Minibinder edits against pyruvate synthase subunit PorC

The starting design is a 65-residue minibinder that lies against PorC, a pyruvate synthase subunit from Clostridia, pairing its first strand with a target strand.

Target sequence: MRQELVAAGFGGQGIILLGITACVAAGLYDGKMVAQTQSYGPASRGGACRTDVVISDEEIDYAKALSPDVMVLMSEQARDSYLSEVRPQESIVIIDSTLVKEVPNEIRNVYYIPATEIAEIKFGQSMVANMVMLGAISAITELFSYEALKGAIKDVVNNKFIDVNLKALAEGYEYGKSLVGGTV

Starting binder sequence: DPYIVIIIKFKKGGIIIDFYPSSDISEEDREKAKDLAQKYVKQLKEKNPGFNVEVRYHKNPSLLQ

A model of the two together, with the target as the first chain:
């Protein structure tokens, strides 16, 4: 089964690292076929940054997302640029609620994660917001396992920063679990 | 928009990474993507010394066929 993830934001939010970490998790640790694309927008679009991650049990013949199953938006410019690509009734849209205030009501499956706020308040550095978001993606979508993400972080993140990224991942995973657990 | 296709195939004891830049990508952006990919390949190799990592650079996505 082919699954398509798009994550987008502005430069400096670690969108590319989010995508690479997802690929290593799904490919190396979960045994899937994976493909990633990295989109580079001009500065006139606020330095937009986008990654597409395709995960499949079978050979991937086209690596760009055609109809995203999951759309992750970490800036309003990214929302404005890419939200129209989702299927309003089926796609899962995950928003960094710190930076993106709303999506149209016709989008049925929307999850709000204050990823940047969590990163700043709990870790003193907004640059781990991507890992908070990645943990939430795992909990909400199950595109890749939480254990696979922990392994992937250890493989791709500089040794000096592995611990803070793993903790940010855990915070995001717990937050995402609370949204899908439904017992609040 | 310009983009780079990165196909990662995981197999026993190894990883193959194929790079297919779009025809509209600038030479500057192509070089930045190659440098970033080499950085992550280096980290993967260092963390997994038994892994063979092969990186292949292609001219455009039409070669994905």
């Amino acid at each position: 089964m082919r699954q398509e993830l798009v994550a987008a934001g502005f430069g400096g939010q670690g969108i590319i690292l989010l995508g690479i970490t997802a690929c290593v998790a799904a490919g190396l640790y979960d045994g899937k076929m994976v493909a990633q694309t990295q989109s580079y927008g001009p500065a006139s679009r606020g330095g937009a940054c986008r990654t597409d991650v395709v995960i499949s049990d079978e050979e991937i013949d086209y690596a760009k997302a055609l109809s995203p199953d999951v759309m992750v938006l970490m800036s309003e410019q990214a929302r404005d640029s890419y939200l129209s690509e989702v299927r309003p009734q089926e796609s899962i849209v995950i928003i960094d609620s710190t930076l993106v205030k709303e999506v149209p009501n016709e989008i049925r499956n929307v999850y709000y994660i204050p990823a940047t706020e969590i990163a700043e308040i709990k870790f003193g550095q907004s640059m781990v917001a991507n890992m908070v978001m990645l943990g939430a993606i795992s909990a909400i979508t199950e595109l890749f396992s939480y254990e696979a993400l922990k392994g992937a972080i250890k493989d791709v993140v500089n040794n000096k920063f592995i611990d803070v990224n793993l903790k940010a991942l855990a915070e995001g995973y717990e937050y995402g679990k609370s949204l899908v657990g439904g017992t609040v | 928009d310009p983009y780079i296709v990165i196909i990662i195939k995981f197999k026993k004891g190894g990883i193959i990474i194929d790079f297919y830049p779009s025809s509209d990508i600038s030479e500057e952006d192509r070089e930045k993507a190659k440098d970033l990919a080499q950085k992550y390949v280096k980290q993967l190799k260092e963390k997994n010394p038994g892994f063979n990592v092969e990186v292949r650079y292609h001219k455009n996505p039409s070669l994905l066929q």

The binder's first strand runs along the target from Val34 to Tyr40. The binder's helix and the loop after it cover target Ile16, Leu17, Ile20 and Leu28 and reach the region around target Asp155. All structures and effects described here come from computation, not experiment. Each round edits the template, meaning the best design so far.

Round 1. K47E replaces binder Lys47, a helix residue that packs against target Asp155 and hydrogen bonds to Asn159 and the backbone of Lys154. The variant's affinity is estimated to be lower than the template's, and the edit is dropped. The model cannot place this binder reliably. A negative charge beside the target's aspartate is a plausible cause.

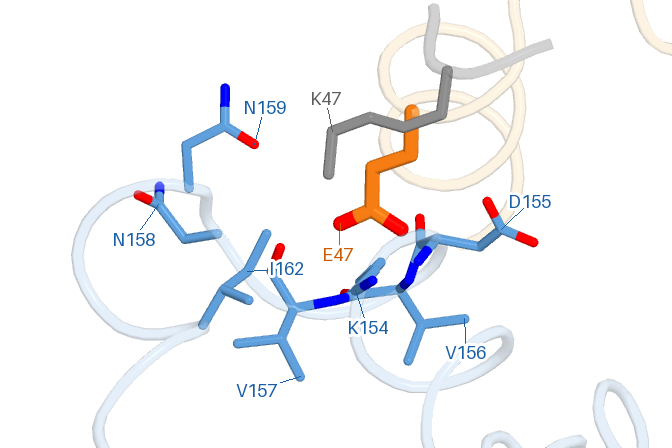
K47E, laid onto the earlier design's pose near target Lys154, Asp155 and Asn159, with the old side chain gray, the new one orange and target residues blue. Each close-up shows one of several predicted models, with close polar atoms joined by dashes; the discussion ignores those that don't recur across predictions.

Round 2. F10L and F51H change two binder phenylalanines: Phe10 on the strand touches target Gly27, Leu28 and Val34, and Phe51 in the loop touches Leu28. The pair is predicted to be detrimental to binding, so the template stands. No dependable binding arrangement emerges. Target Leu28 may lose hydrophobic cover, though the edits cannot be separated here.

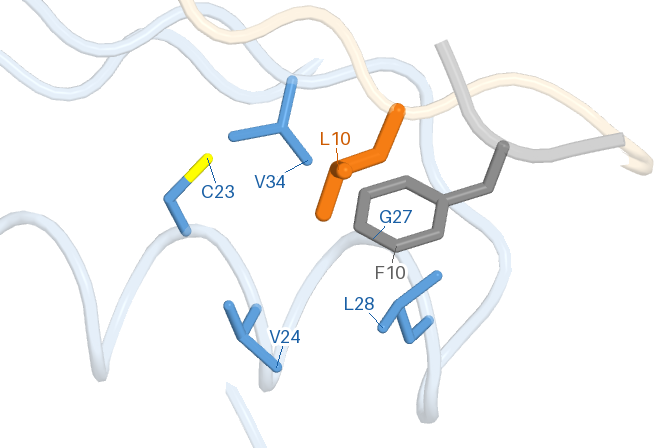
F10L beside target Gly27, Leu28 and Val34.

Round 3. K47N removes the binder lysine that contacts target Lys154, Asp155 and Asn159. The modelled interface binds about as well as before, and the template is unchanged. Asparagine keeps only the hydrogen bond to the target's Lys154 backbone. Together with round 1, this suggests that a positive charge is optional here, while a negative one is unwelcome.

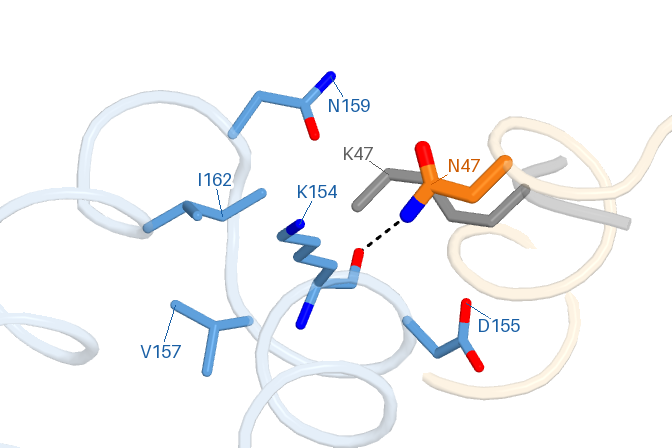
K47N near target Lys154, Asp155 and Asn159.

Round 4. L36I alters binder Leu36, which rests against target Ile16 from the helix. Interaction with the target is expected to be essentially unaffected, and the edit is not kept. Isoleucine only grazes target Ile16 and Tyr40, and binder Ile4 stops packing against target Tyr40. These contacts appear to contribute little.

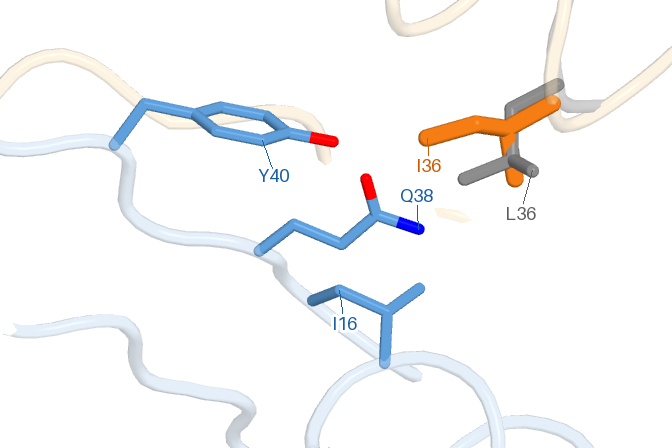
L36I with target Ile16, Gln38 and Tyr40.

Round 5. N48H replaces binder Asn48, a loop residue hydrogen bonded to target Asp155. The edit is predicted to strengthen binding, and the variant becomes the template. Histidine retains the hydrogen bond and also packs against target Leu28 and Asp155. Its ring probably suits a spot where an acidic and a hydrophobic side chain meet, offering a polar nitrogen and a flat face.

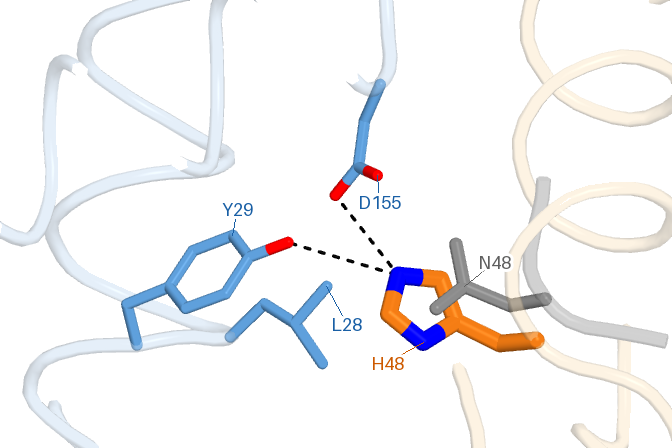
N48H among target Leu28, Tyr29 and Asp155.

Round 6. Y40F and Q43L edit the binder's helix, where Tyr40 now contacts target Leu17, Ile20 and Val156, and Gln43 hydrogen bonds to the Val156 backbone. Incorporating both is not expected to alter affinity appreciably, and neither is kept. Phenylalanine meets target Ile20 and Val24, leucine lies against Asp155 and Val156, and binder Leu44 loses its contact with Asp155. The new packing may simply offset what is lost.

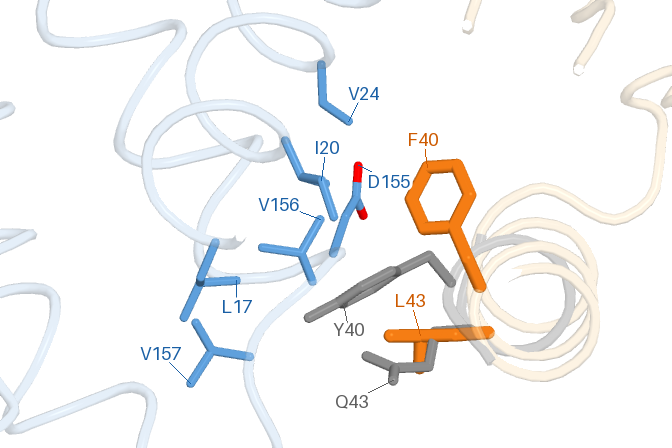
Y40F and Q43L with target Leu17, Ile20, Val24, Asp155 and Val156.

Round 7. K11Y changes binder Lys11, a strand residue with no lasting target contact. The variant's estimated affinity is close to that of the template, which stays. Tyrosine finds no steady partner either, which probably explains why the ring adds nothing.

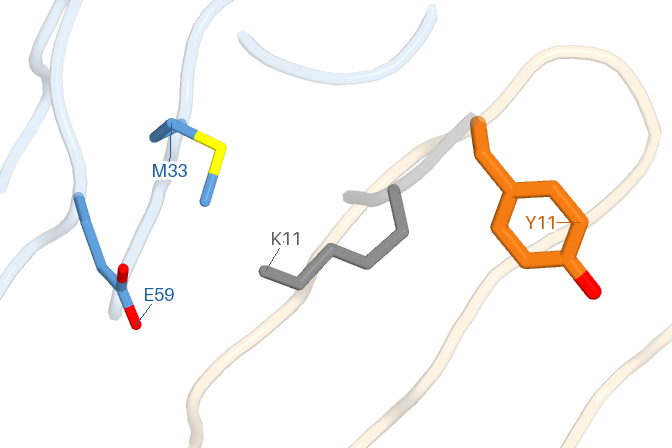
K11Y with target Met33 and Glu59.

Round 8. I6L and F10L edit the binder's strand, where Ile6 now touches target Gln38, and Phe10 covers Cys23, Val24, Gly27, Leu28 and Val34. The pair is predicted to be neutral for binding and is not adopted. Binder Leu6 pairs its backbone with target Gln36, Leu10 touches only Gly27 and Leu28, and binder Tyr3 picks up target Lys64. The ring at position 10 seems dispensable, which casts some suspicion on F51H in round 2, although the template has changed since.

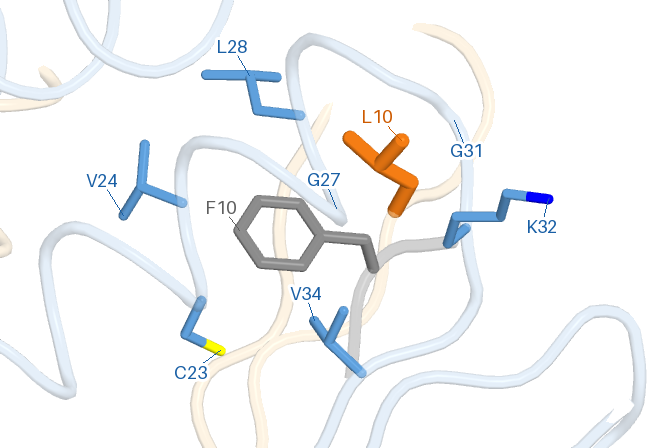
F10L with target Cys23, Val24, Gly27, Leu28 and Val34.

Round 9. K9R and L36E replace binder Lys9, which has no steady target contact, and Leu36, which now just brushes target Ile16 and Tyr40. The modelled interface binds better, and both edits enter the template. Arginine packs against target Ala35, while glutamate only skims target Tyr40. The added packing may help, but neither edit is tested alone.

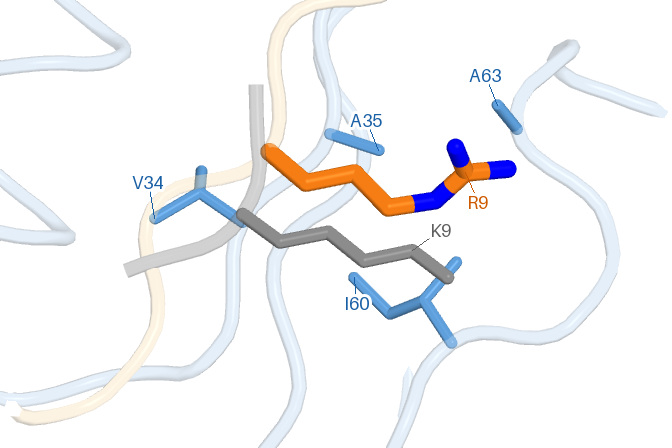
K9R near target Val34, Ala35, Ile60 and Ala63.

Round 10. I8Q replaces binder Ile8, whose backbone now pairs with target Gln36 rather than Val34, its partner in the starting design. Interaction with the target is expected to be disfavoured, so the template stands. Glutamine loses the pairing and makes only glancing contact with target Val34. Binder Tyr3 gains target Tyr40, while binder Tyr40 leaves target Leu17. In this setting the polar side chain appears to unsettle the strand.

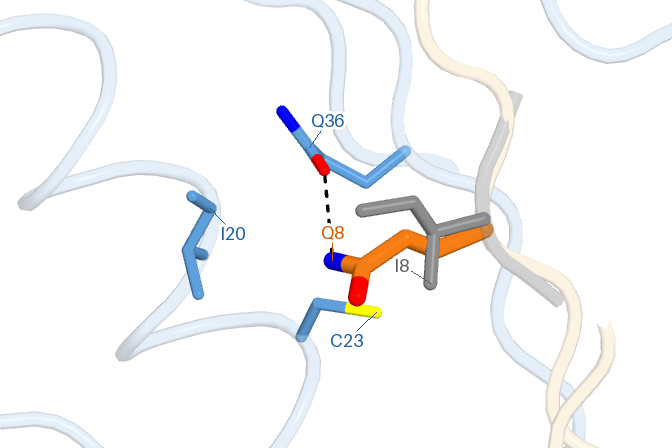
I8Q near target Ile20, Cys23 and Gln36.

Round 11. I8Q and Y40R replace binder Ile8, paired with target Gln36, and binder Tyr40, which covers Leu17, Ile20 and Val156. Together they are predicted to weaken binding, and both are dropped. Glutamine keeps the backbone pairing and touches target Cys23, while arginine meets Ile20 and hydrogen bonds to Gln38. Binder Glu36 gains a hydrogen bond to target Tyr40, and binder Leu44 loses target Asp155. The new polar contacts may not repay the lost hydrophobic packing.

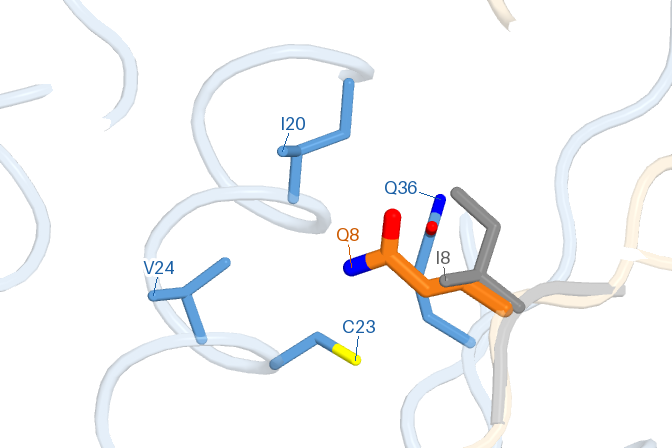
I8Q with target Ile20, Cys23, Val24 and Gln36.

Round 12. I4T and H48F change binder Ile4, backbone-paired with target Tyr40, and His48, which touches Leu28 and hydrogen bonds to Asp155. Incorporating them is expected to reduce affinity sharply, and the template is retained. The model finds no convincing placement for the binder. Phenylalanine cannot donate histidine's hydrogen bond, and threonine is less hydrophobic than isoleucine, so either edit could be responsible.

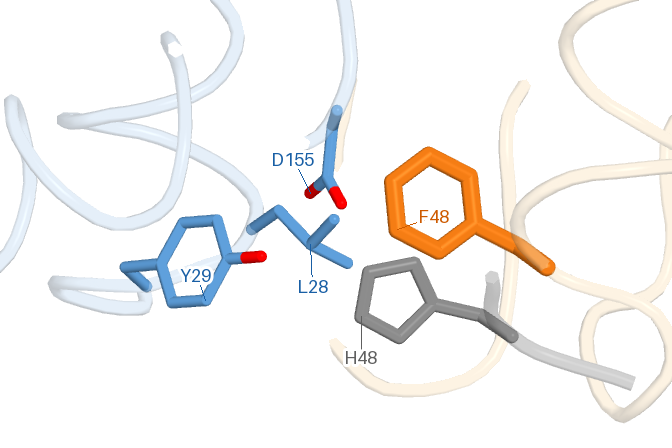
H48F beside target Leu28, Tyr29 and Asp155.

Round 13. I8Q and F10A replace binder Ile8, paired with target Gln36, and Phe10, which pairs with Val34 and covers Cys23, Val24, Gly27 and Leu28. The variant's affinity is estimated to be higher, and it becomes the template. Both new residues keep their backbone pairing and touch target Cys23, and glutamine adds a side-chain hydrogen bond to Gln36. Binder Lys12 now bonds backbone to backbone with target Gly27, and binder Ile15 reaches Leu28. Binder Tyr40, Gln43 and His48 give up packing against target Leu17, Val156 and Leu28, respectively. Since I8Q alone fares worse, alanine probably makes room for a fit that suits glutamine.

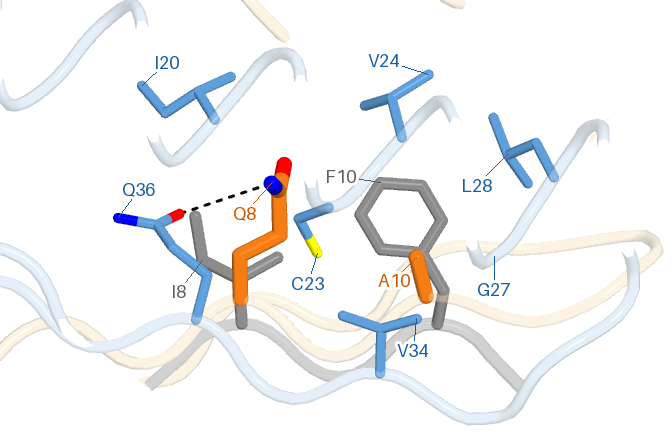
F10A and I8Q with target Cys23, Gly27, Leu28, Val34 and Gln36.

Round 14. A10M enlarges binder Ala10, which touches target Cys23 and pairs with Val34. The edit is predicted to be detrimental to binding and is dropped. Methionine adds packing against target Val24, Gly27 and Leu28, but the contacts just gained by binder Gln8, Lys12 and Ile15 with target Gln36, Gly27 and Leu28 disappear. Bulk here seems to keep neighbouring residues from their partners.

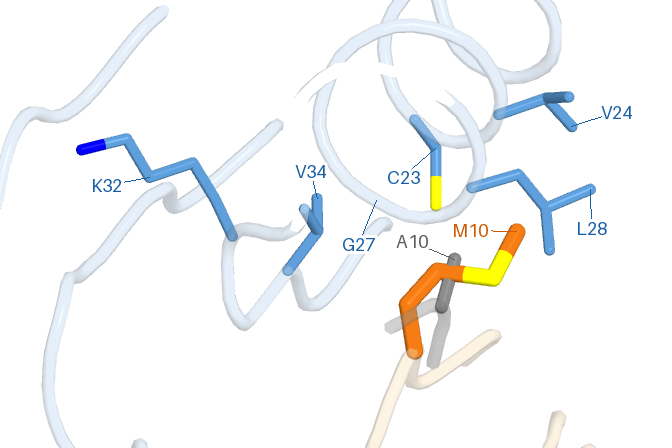
A10M against target Cys23, Val24, Gly27 and Leu28.

Round 15. Q8N shortens binder Gln8, which touches target Cys23 and bonds to Gln36 through both backbone and side chain. The modelled interface binds far worse, so glutamine stays. Asparagine only brushes target Met33, and binder Arg9 loses target Ala35. The shorter amide probably cannot reach target Gln36, and it is also less suited to a strand.

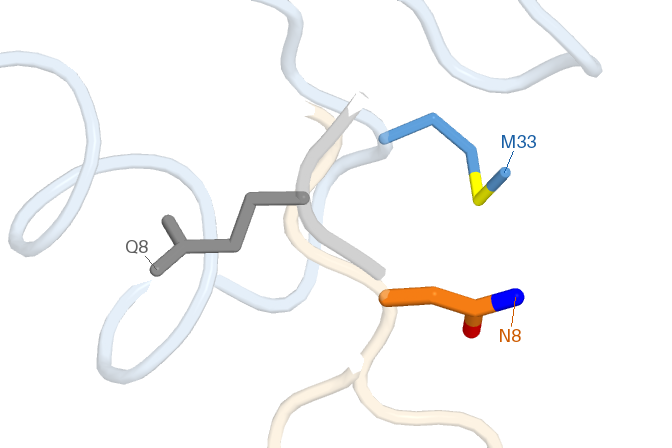
Q8N near target Met33, with the old binder laid onto the new pose.

Round 16. Y3L and K39A replace binder Tyr3, in light contact with target Tyr40 and Gly41, and Lys39, a helix residue with no steady target partner. Interaction with the target is expected to be favoured, and both edits join the template. Leucine pairs its backbone with target Tyr40 and packs against Gly41, while alanine stays clear of the target. The strand's end may seat better, or alanine may steady the binder's helix; the contributions are not separated.

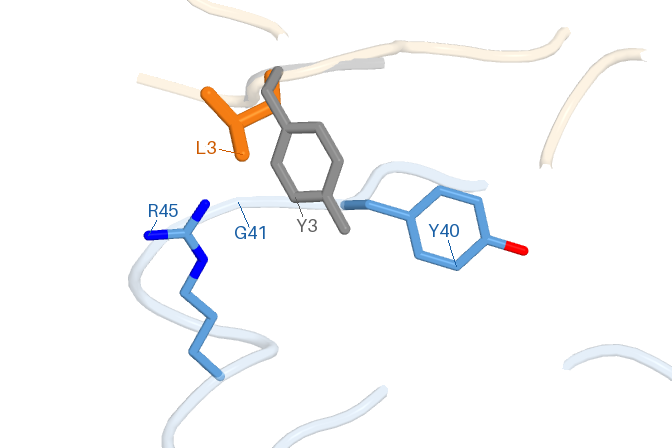
Y3L with target Tyr40, Gly41 and Arg45.

Round 17. P2L and K11M change binder Pro2, which rests on target Ser39, and Lys11, now loosely touching Gly27, Leu28, Lys32 and Met33. The pair is predicted to weaken binding greatly and is discarded. Leucine still touches target Ser39 and methionine packs against Met33, but binder Gln8 loses its side-chain bond to target Gln36. Losing proline's rigidity may disturb the strand, though these contacts do not fully explain so large a drop.

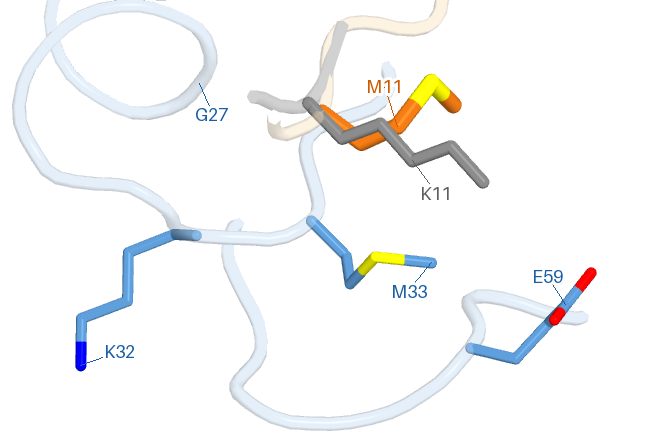
K11M near target Gly27, Lys32, Met33 and Glu59.

Round 18. F51L replaces binder Phe51, the loop residue lying against target Leu28. Incorporating it is expected to boost affinity, and the variant becomes the template. Leucine touches the same target residue. A smaller hydrophobic side chain may fit more comfortably, but the contacts alone do not show why.

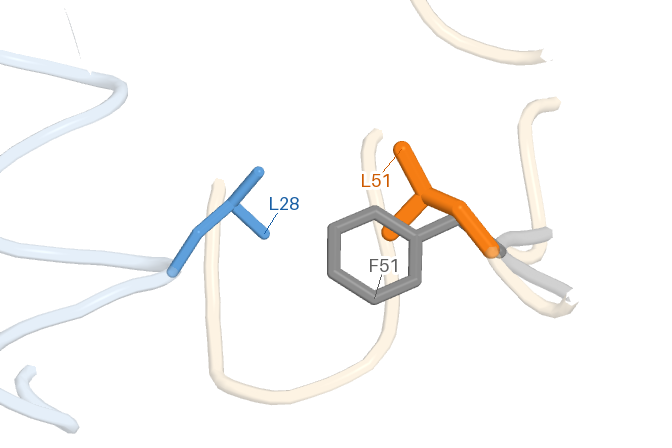
F51L beside target Leu28.

The best design overall is the round 18 variant, carrying Y3L, I8Q, K9R, F10A, L36E, K39A, N48H and F51L. It is predicted to bind far better than the starting design, and its interface is modelled with confidence.

Final binder sequence: DPLIVIIQRAKKGGIIIDFYPSSDISEEDREKAKDEAQAYVKQLKEKHPGLNVEVRYHKNPSLLQ

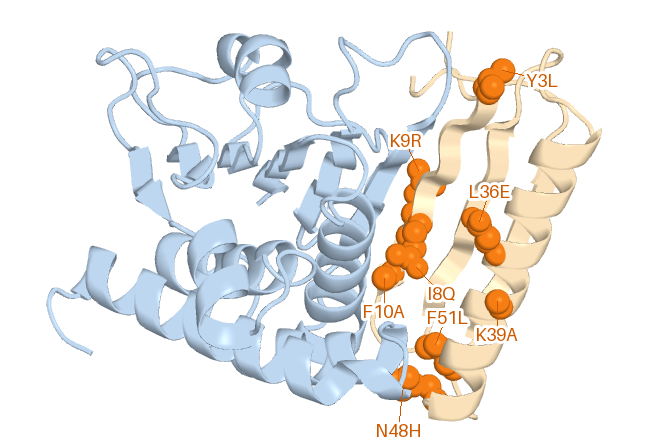
The final complex, with the target pale blue, the binder pale orange and side chains that differ from the start shown as orange spheres.

The predictions favour a binder strand paired along the target's exposed strand, with binder Leu3 and Ile4 at target Tyr40, Ile6 at Gln38, Gln8 at Gln36 and Ala10 at Val34. They prefer glutamine at binder position 8 together with a small residue at 10, which appears to let binder Lys12 and Ile15 reach target Gly27 and Leu28. Binder Leu3 and Arg9 add packing on target Gly41 and Ala35, though each arrives with a second edit.

Away from the strand, the predictions favour histidine at binder position 48, hydrogen bonding to target Tyr29 and Asp155, and leucine at 51 against target Leu28. An aromatic ring at binder position 40 suits target Ile20, and either lysine or asparagine at 47 can bond to the target's Lys154 backbone.

The changes to avoid, on these predictions, are glutamate at binder position 47, asparagine at 8, and a bulky residue at 10 alongside Gln8. The pairs I4T with H48F and P2L with K11M are strongly disfavoured, and F10L with F51H and I8Q with Y40R also fare worse, although no single edit within them can be blamed.